Scientist: How can a nanobody grip a surface that mixes greasy leucines and prolines with acidic side chains and backbone groups, whose bonds to water must be replaced on burial? The target is a DUF4176 domain-containing protein from Streptococcus.

Target sequence: MQNEWLLMLKGALKSLQIADADIEFLESLALVFSGHPDVFTACHLAYLDEEKAYQYHPIIGASYEFTFDYDLGKVTISRPDGQLDLSLPLFQAFLSYVDLLFGKIYPLGSIVELDKELLPEELVASFARENMDFNVVITGRRALVNNQTAYADYIGYVWPYGMDFETQPLLISNLFVKRVISEGYTDARDKHYCDEELRRAYFYDKIFSTLYPKGEIYED

Starting nanobody: QVQLQESGGGLVQAGGSLRLSCAVSGSTISGFLMDWYRQAPGKQRELVASLFNGALPRYADSVKGRFTITRDNAKNTVYLQMNSLKPEDTAVYYCHAFNIRFITPPGGNSYWGQGTQVTVSS

Folding the sequences together gives this model.
């Protein structure tokens, strides 16, 4: 399955007219992100916060350094044996494909704690007034939004209240998940549904997470 | 609380230029998708221009080549430079901000300005 996702990623990068040598570099990076979701999240947050740099220095394996230039609209990605430059729209496209193909999809019924440092202050204040934890039960995954042109990672409800007459659903991304308190039930049927409907079908329909706003570099 | 204030609208003759400004308070514009919409009388509101992260903008076909969206992070402000204006560009122009990094209840990530009138006379 990981090999199939890499093959699909390679095809997508070729369709974006990225040179073969740069594609090989990006495939290696995609495997690092797949194996280290915390690194992917930290890199993505650095980009979203418009930080000038992000560095990943593992004990084992290659170090990566990301240098962002928002005035020139590019990122330089360096490791000991090479580097590449990408335009920020291409970098965002790359991240969107990595997230789609390799990103976590927690089982339905999973209970997650949200990272309040990443939430809007008004929401955090509302939870504090009600003495609520930032715990959510996942009741929907990769729900289509924006007239079926994008997906939100999860629909959830504040735990332990769940869905009732007065509760509102939350749209949540993996970006906000601090930890998994309890993982929901999953089996081969659930895995098949995620792989075929939530990854492969979305890949061919070019449906990406709401975290990656479409620019003109994306084909409509 | 995030608030958007448009300015720079007014009356201009066809072929002229205007620059709209959208000052944002309550948050930095980093990490926002910044849009300009317009609504002519009796018509639906339409997207005119989008800008994320200062990189590559996106434009409606009807304004490509004439309008330019930019931002100034130091002033926390987004601009719409409108050149070669046509009577068809007459509308109320709205600034819109969408915080893509925070996903909350529907509509909680979206902020609208009050709008500024642009009138292009022939």
């Amino acid at each position: 399955m990981q090999n199939e996702w890499l093959l699909m990623l390679k095809g997508a990068l070729k369709s974006l007219q990225i040179a073969d040598a740069d594609i090989e570099f990006l495939e290696s990076l995609a495997l690092v992100f797949s194996g280290h979701p915390d690194v992917f999240t930290a890199c993505h947050l650095a980009y979203l916060d418009e930080e000038k740099a992000y560095q990943y220095h593992p004990i084992i394996g290659a170090s990566y350094e990301f240098t962002f230039d928002y005035d020139l609209g590019k990122v330089t990605i360096s490791r000991p044996d090479g580097q590449l430059d990408l335009s920020l729209p291409l970098f965002q496209a790359f991240l969107s494909y990595v997230d789609l193909l390799f990103g976590k999809i927690y089982p339905l019924g999973s209970i997650v704690e949200l990272d309040k440092e990443l939430l809007p202050e008004e929401l955090v204040a509302s939870f504090a007034r009600e003495n609520m934890d930032f715990n959510v039960v996942i009741t929907g995954r990769r729900a289509l939004v924006n007239n079926q042109t994008a997906y939100a990672d999860y629909i959830g409800y504040v735990w332990p209240y769940g869905m009732d007459f007065e509760t509102q659903p939350l749209l949540i991304s993996n970006l906000f998940v601090k930890r998994v308190i309890s993982e929901g039930y999953t089996d081969a049927r659930d895995k098949h549904y995620c792989d075929e409907e939530l990854r492969r079908a979305y890949f061919y329909d070019k449906i990406f997470s709401t975290l990656y706003p479409k620019g003109e570099i994306y084909e409509d | 609380q995030v608030q958007l204030q448009e300015s720079g609208g007014g009356l201009v003759q066809a072929g002229g230029s205007l620059r709209l400004s959208c000052a944002v308070s309550g948050s930095t514009i980093s990490g926002f998708l910044m849009d300009w919409y317009r609504q002519a009388p009796g018509k639906q509101r339409e997207l005119v221009a989008s800008l994320f992260n200062g990189a590559l903008p996106r434009y409606a076909d009807s304004v490509k080549g004439r309008f330019t969206i930019t931002r100034d992070n130091a002033k926390n402000t987004v601009y719409l430079q409108m050149n070669s204006l046509k009577p068809e560009d007459t509308a109320v122009y709205y600034c819109h901000a969408f915080n893509i990094r925070f996903i909350t209840p529907p509509g909680g990530n979206s902020y609208w300005g009050q709008g500024t009138q642009v009138t292009v006379s022939s």

Colleague: The structures are computed, and every effect on binding is an estimate that no experiment has tested. Numbering runs sequentially along each chain, without an antibody scheme. Each mutant is compared with the incumbent, the best design so far. At first that is the starting nanobody, which has no reliable pose.

Scientist: What happens with F52W and R58S in CDR2, plus I103V in CDR3?

Colleague: This mutant comes out behind in the prediction. It enlarges an aromatic ring, removes a charge and trims a branched side chain, but neither design docks convincingly, so contacts cannot explain the loss.

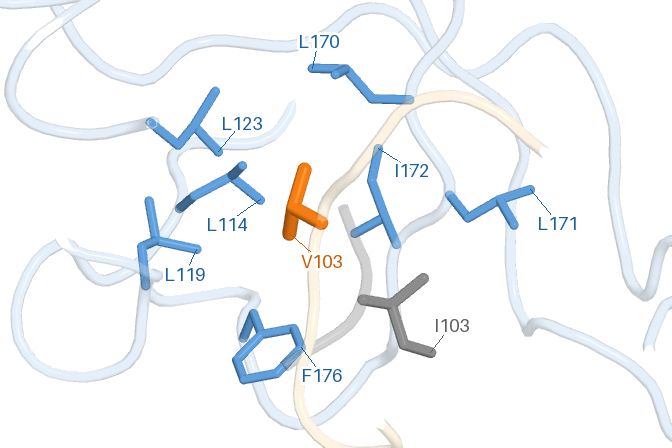
I103V near target Leu119, Leu123 and Phe176, with the old side chain gray, the new one orange and target residues blue. Dashes in these pictures mark polar contacts in a single prediction; some don't hold up in repeat predictions, and the text doesn't count them.

Scientist: And S30D in CDR1 with Y59R in CDR2?

Colleague: The pair is predicted to impair binding. Both swaps add charge, but the placement remains too uncertain to say why that hurts. The starting design stays.

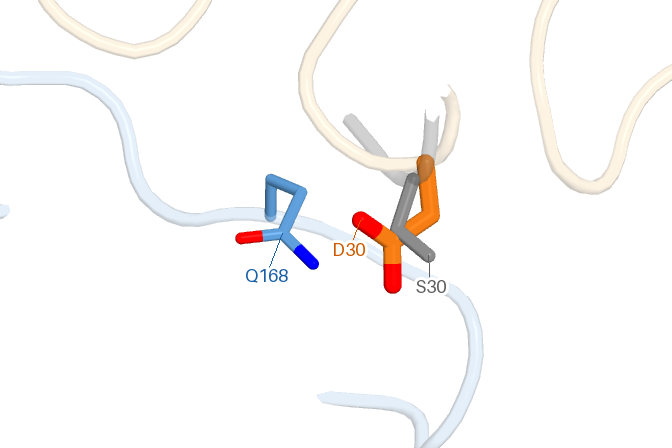
S30D with target Gln168, the old binder laid onto the new pose.

Scientist: What about G31W alone, in CDR1?

Colleague: It is predicted to boost binding and becomes the incumbent. A credible pose emerges, with the binder's Trp31 against target Leu45, Leu48, Leu175 and Phe176, hydrogen bonding to Asp49 and the Leu48 backbone. Glycine has no side chain to offer, whereas an indole provides a broad nonpolar face and a hydrogen-bond donor, which plausibly suits this mixed patch.

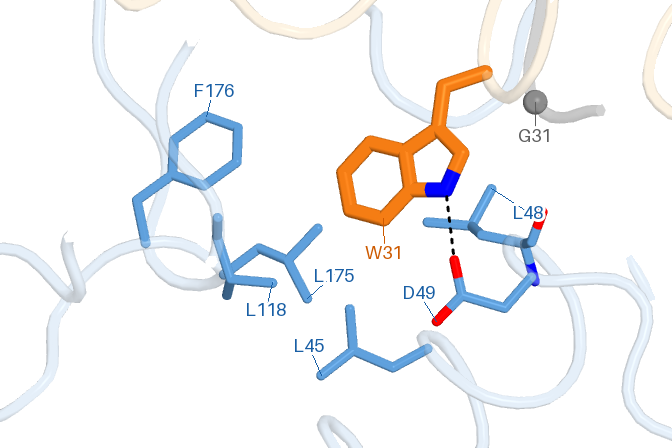
G31W with target Leu45, Leu48, Asp49 and Phe176.

Scientist: How does F98G in CDR3 fare?

Colleague: It comes out far behind in the prediction and is dropped. The binder's Phe98 only grazes target Asn146, yet without it the pose becomes unreliable. So light a contact hardly explains that. Perhaps the ring supports the loop, or glycine leaves it too flexible.

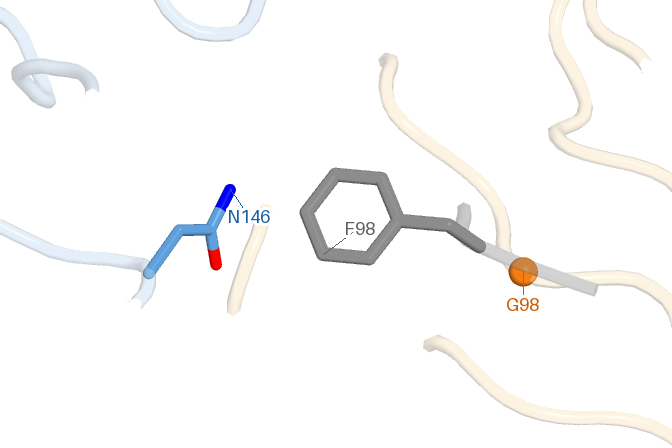
F98G beside target Asn146.

Scientist: What about N99L and I100T, next along that loop?

Colleague: Together they are predicted to diminish binding sharply, so the incumbent stands. No dependable pose remains. The binder's Asn99 has no lasting target contact to lose, while Ile100 lies against target Leu48, Leu211 and Pro213. Either lost packing or altered loop shape could be responsible.

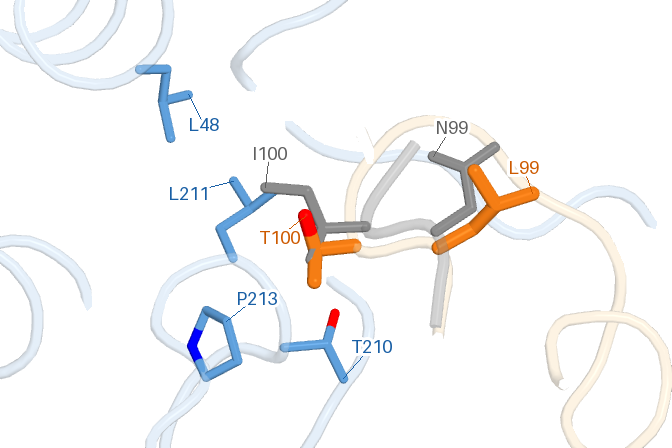
I100T and N99L near target Leu48, Leu211 and Pro213, the mutant laid onto the earlier pose.

Scientist: And if I100T is paired with N109L, also in CDR3?

Colleague: The prediction comes out about level, and neither swap is kept. The binder's Thr100 retains target Leu211 and Pro213 but lets go of Leu48. Its Leu109 reaches target Val145, where asparagine had no stable partner, and its Phe98 picks up Thr210. Gains and losses may cancel. Since threonine is tolerated here, N99L is the likelier culprit in the previous mutant.

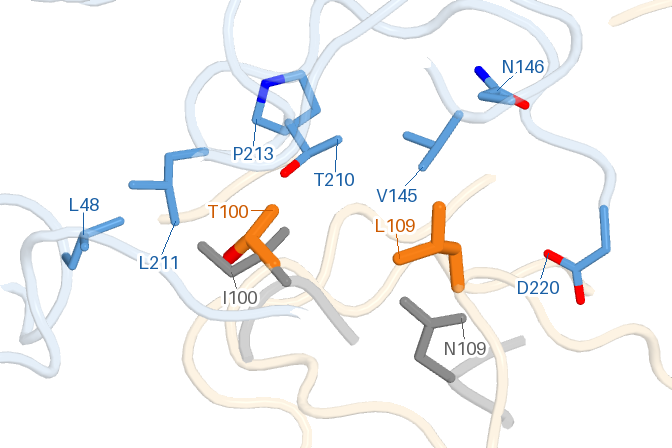
I100T and N109L with target Leu48, Val145, Leu211 and Pro213.

Scientist: What do G54S in CDR2, I100T and I103V do together?

Colleague: They are predicted to improve binding, and all are carried forward. Where glycine merely brushed target Glu50, Ser54 hydrogen bonds to it through both backbone and hydroxyl, a natural match for a carboxylate. Thr100 again gives up target Leu48. Val103 loses target Ile172 but still nestles against Leu119, Pro120, Leu123 and Phe176, keeping its backbone bond to Leu171. The binder also gains contacts with target Tyr70, Val145 and Gly215. Serine is an appealing explanation, though this mutant cannot separate the swaps.

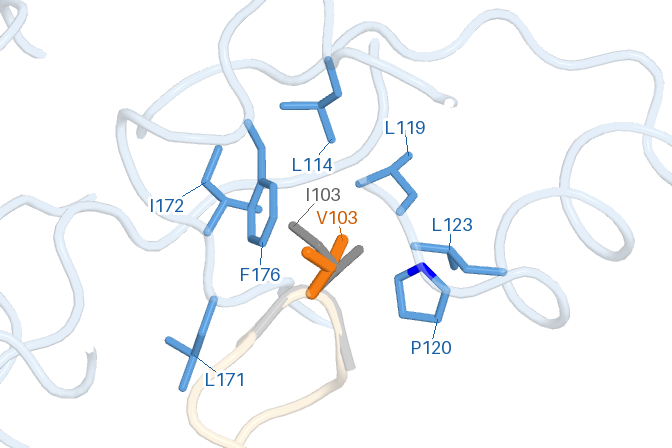
I103V among target Leu119, Leu123, Leu171, Ile172 and Phe176.

Scientist: What of I29V in CDR1, R58N in CDR2 and F102L in CDR3?

Colleague: This mutant comes out ahead in the prediction and takes over as incumbent. Binder position 29 makes no sustained contact either way, and Asn58 abandons arginine's contacts with target Gly215 and Ile217. Leu102 keeps target Leu171 and Thr210, trades Val145 for Ala152, and shifts its backbone hydrogen bonding from Ile172 to Ser173.

Nearby, the backbone of the binder's Thr100 bonds to target Thr210, and its Arg101 bonds to the Leu48 backbone. Trp31 moves from target Leu45, Leu48 and Asp49 toward Pro120. The smaller leucine may let CDR3 seat better, but the gain belongs to the whole set.

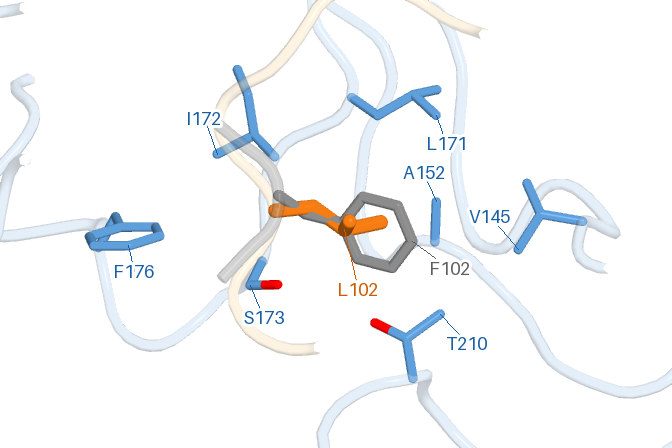
F102L with target Ala152, Leu171, Ser173 and Thr210.

Scientist: How about L56I and N58M in CDR2, with T100Y?

Colleague: Those swaps are predicted to diminish binding and are discarded. Each adds contact: Ile56 reaches target Leu88 as well as Pro89, Met58 finds Gly215, and Tyr100 adds Leu48 and Leu211 to Pro213. However, the binder's Leu102 loses a hydrogen bond to target Ser173, and its Arg101 gains one there while leaving Leu175. The bulky tyrosine may displace the loop, though that is only an inference.

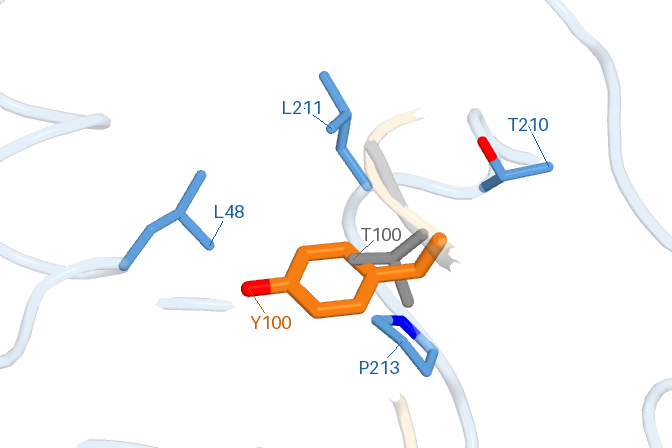
T100Y with target Leu48, Thr210, Leu211 and Pro213.

Scientist: And A55S and L56I in CDR2, with P106N in CDR3?

Colleague: The prediction puts this mutant far behind the incumbent, which stays. Ser55 keeps target Leu88 and adds a bond to the Tyr70 backbone, while Ile56 adds Gln92. But Pro106 rests on target Pro169 and Leu171, whereas asparagine only skims Gln168 and Pro169. The binder's Leu102 also loses its bonds to target Ser173, and Arg101 its bond to Leu48. Proline's rigidity may hold CDR3 in register, although L56I appears in both of these setbacks and cannot be cleared.

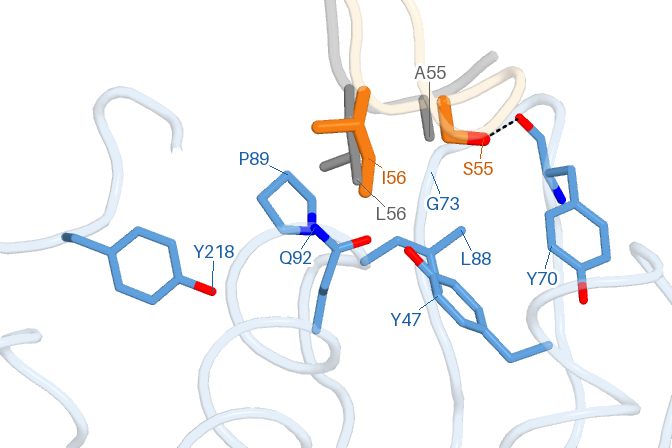
L56I and A55S with target Tyr70, Leu88, Pro89 and Gln92.

Scientist: What follows from S50G in CDR2 and P105E in CDR3?

Colleague: They are predicted to impair binding severely, and neither is kept. The model no longer places the nanobody reliably. Its Ser50 has no persistent contact in the incumbent, but Pro105 leans on target Leu170. Glutamate would bring charge to that nonpolar spot, and both swaps could loosen the backbone.

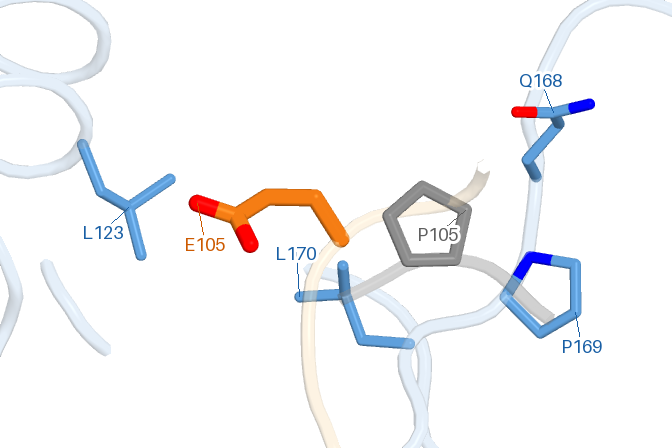
P105E near target Pro169 and Leu170, the mutant laid onto the earlier pose.

Scientist: What about F52H in CDR2 with L102P?

Colleague: A large loss of binding is predicted, with no trustworthy pose, so the incumbent holds. The binder's Phe52 covers target Leu48, Gln92 and Pro213, and histidine is smaller and more polar. Proline at 102 lacks the backbone NH that leucine can offer target Ser173. Either change could be enough.

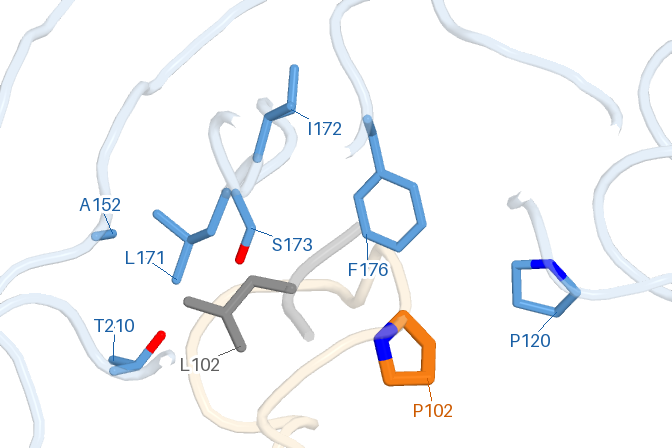
L102P near target Leu171, Ser173 and Thr210, the mutant laid onto the earlier pose.

Scientist: And T28I in CDR1 with N109L?

Colleague: The pair is predicted to boost binding and gives a new incumbent. Binder position 28 stays off the target. Asn109 only grazes target Leu171, whereas leucine settles against both it and Val145, a sensible nonpolar match. The binder's framework Leu47 gains target Ile217, while contacts from Phe52 to Gln92, Asn53 to Glu50 and Arg101 to Leu175 disappear. N109L brought no net gain alongside I100T earlier, so its value may depend on context, or T28I may contribute.

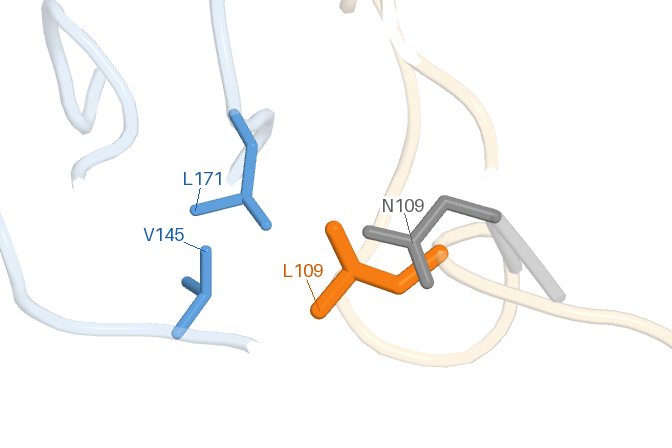
N109L with target Val145 and Leu171.

Scientist: What does reverting with S54G do?

Colleague: It comes out behind in the prediction, so serine stays. Glycine keeps the backbone bond to target Glu50 but loses the hydroxyl's. New contacts, from the binder's Asn73 to Glu50 and Phe52 to Gln92, apparently fail to compensate. This lone swap supports a role for the serine side chain.

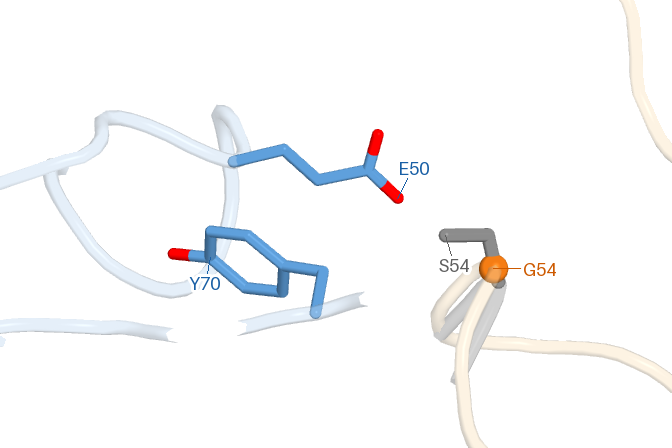
S54G with target Glu50 and Tyr70.

Scientist: Which design is best overall?

Colleague: The one carrying T28I, I29V, G31W, G54S, R58N, I100T, F102L, I103V and N109L. It comes out far ahead of the start in the prediction, with a confidently modelled interface.

Final nanobody: QVQLQESGGGLVQAGGSLRLSCAVSGSIVSWFLMDWYRQAPGKQRELVASLFNSALPNYADSVKGRFTITRDNAKNTVYLQMNSLKPEDTAVYYCHAFNTRLVTPPGGLSYWGQGTQVTVSS

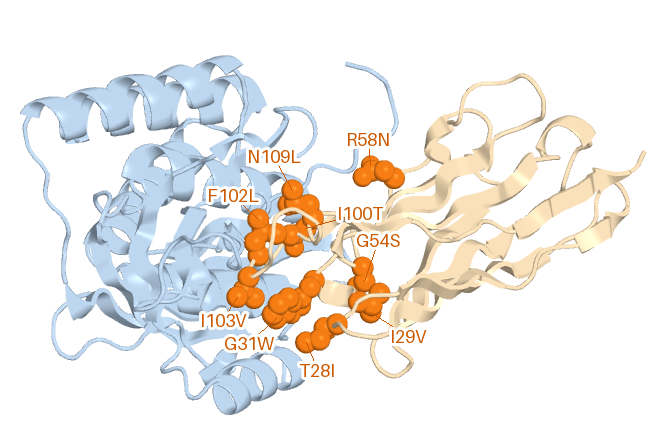
The whole final complex, with the target pale blue, the binder pale orange and side chains that differ from the start as orange spheres.

Scientist: So what does this target want from a binder?

Colleague: The predictions favor a large aromatic at binder position 31, against target Leu119, Pro120 and Phe176, and a small hydroxyl at 54 for target Glu50. Lone swaps support both, along with keeping Phe98.

With less certainty, they favor compact nonpolar residues at 102 and 103, with backbone from 102 to 104 free to pair with target Leu171 and Ser173. The binder's Phe52 and Leu109 cover nonpolar patches, while its Arg101 and framework Arg71 form salt bridges with target Asp49 and Glu50, respectively.

The predictions argue against glycine at 98 and, from combined swaps, against proline at 102, leucine at 99, tyrosine at 100 and polar replacements for Phe52, Pro105 or Pro106. Extra contacts seem to be of little use when they cost CDR3 its backbone fit.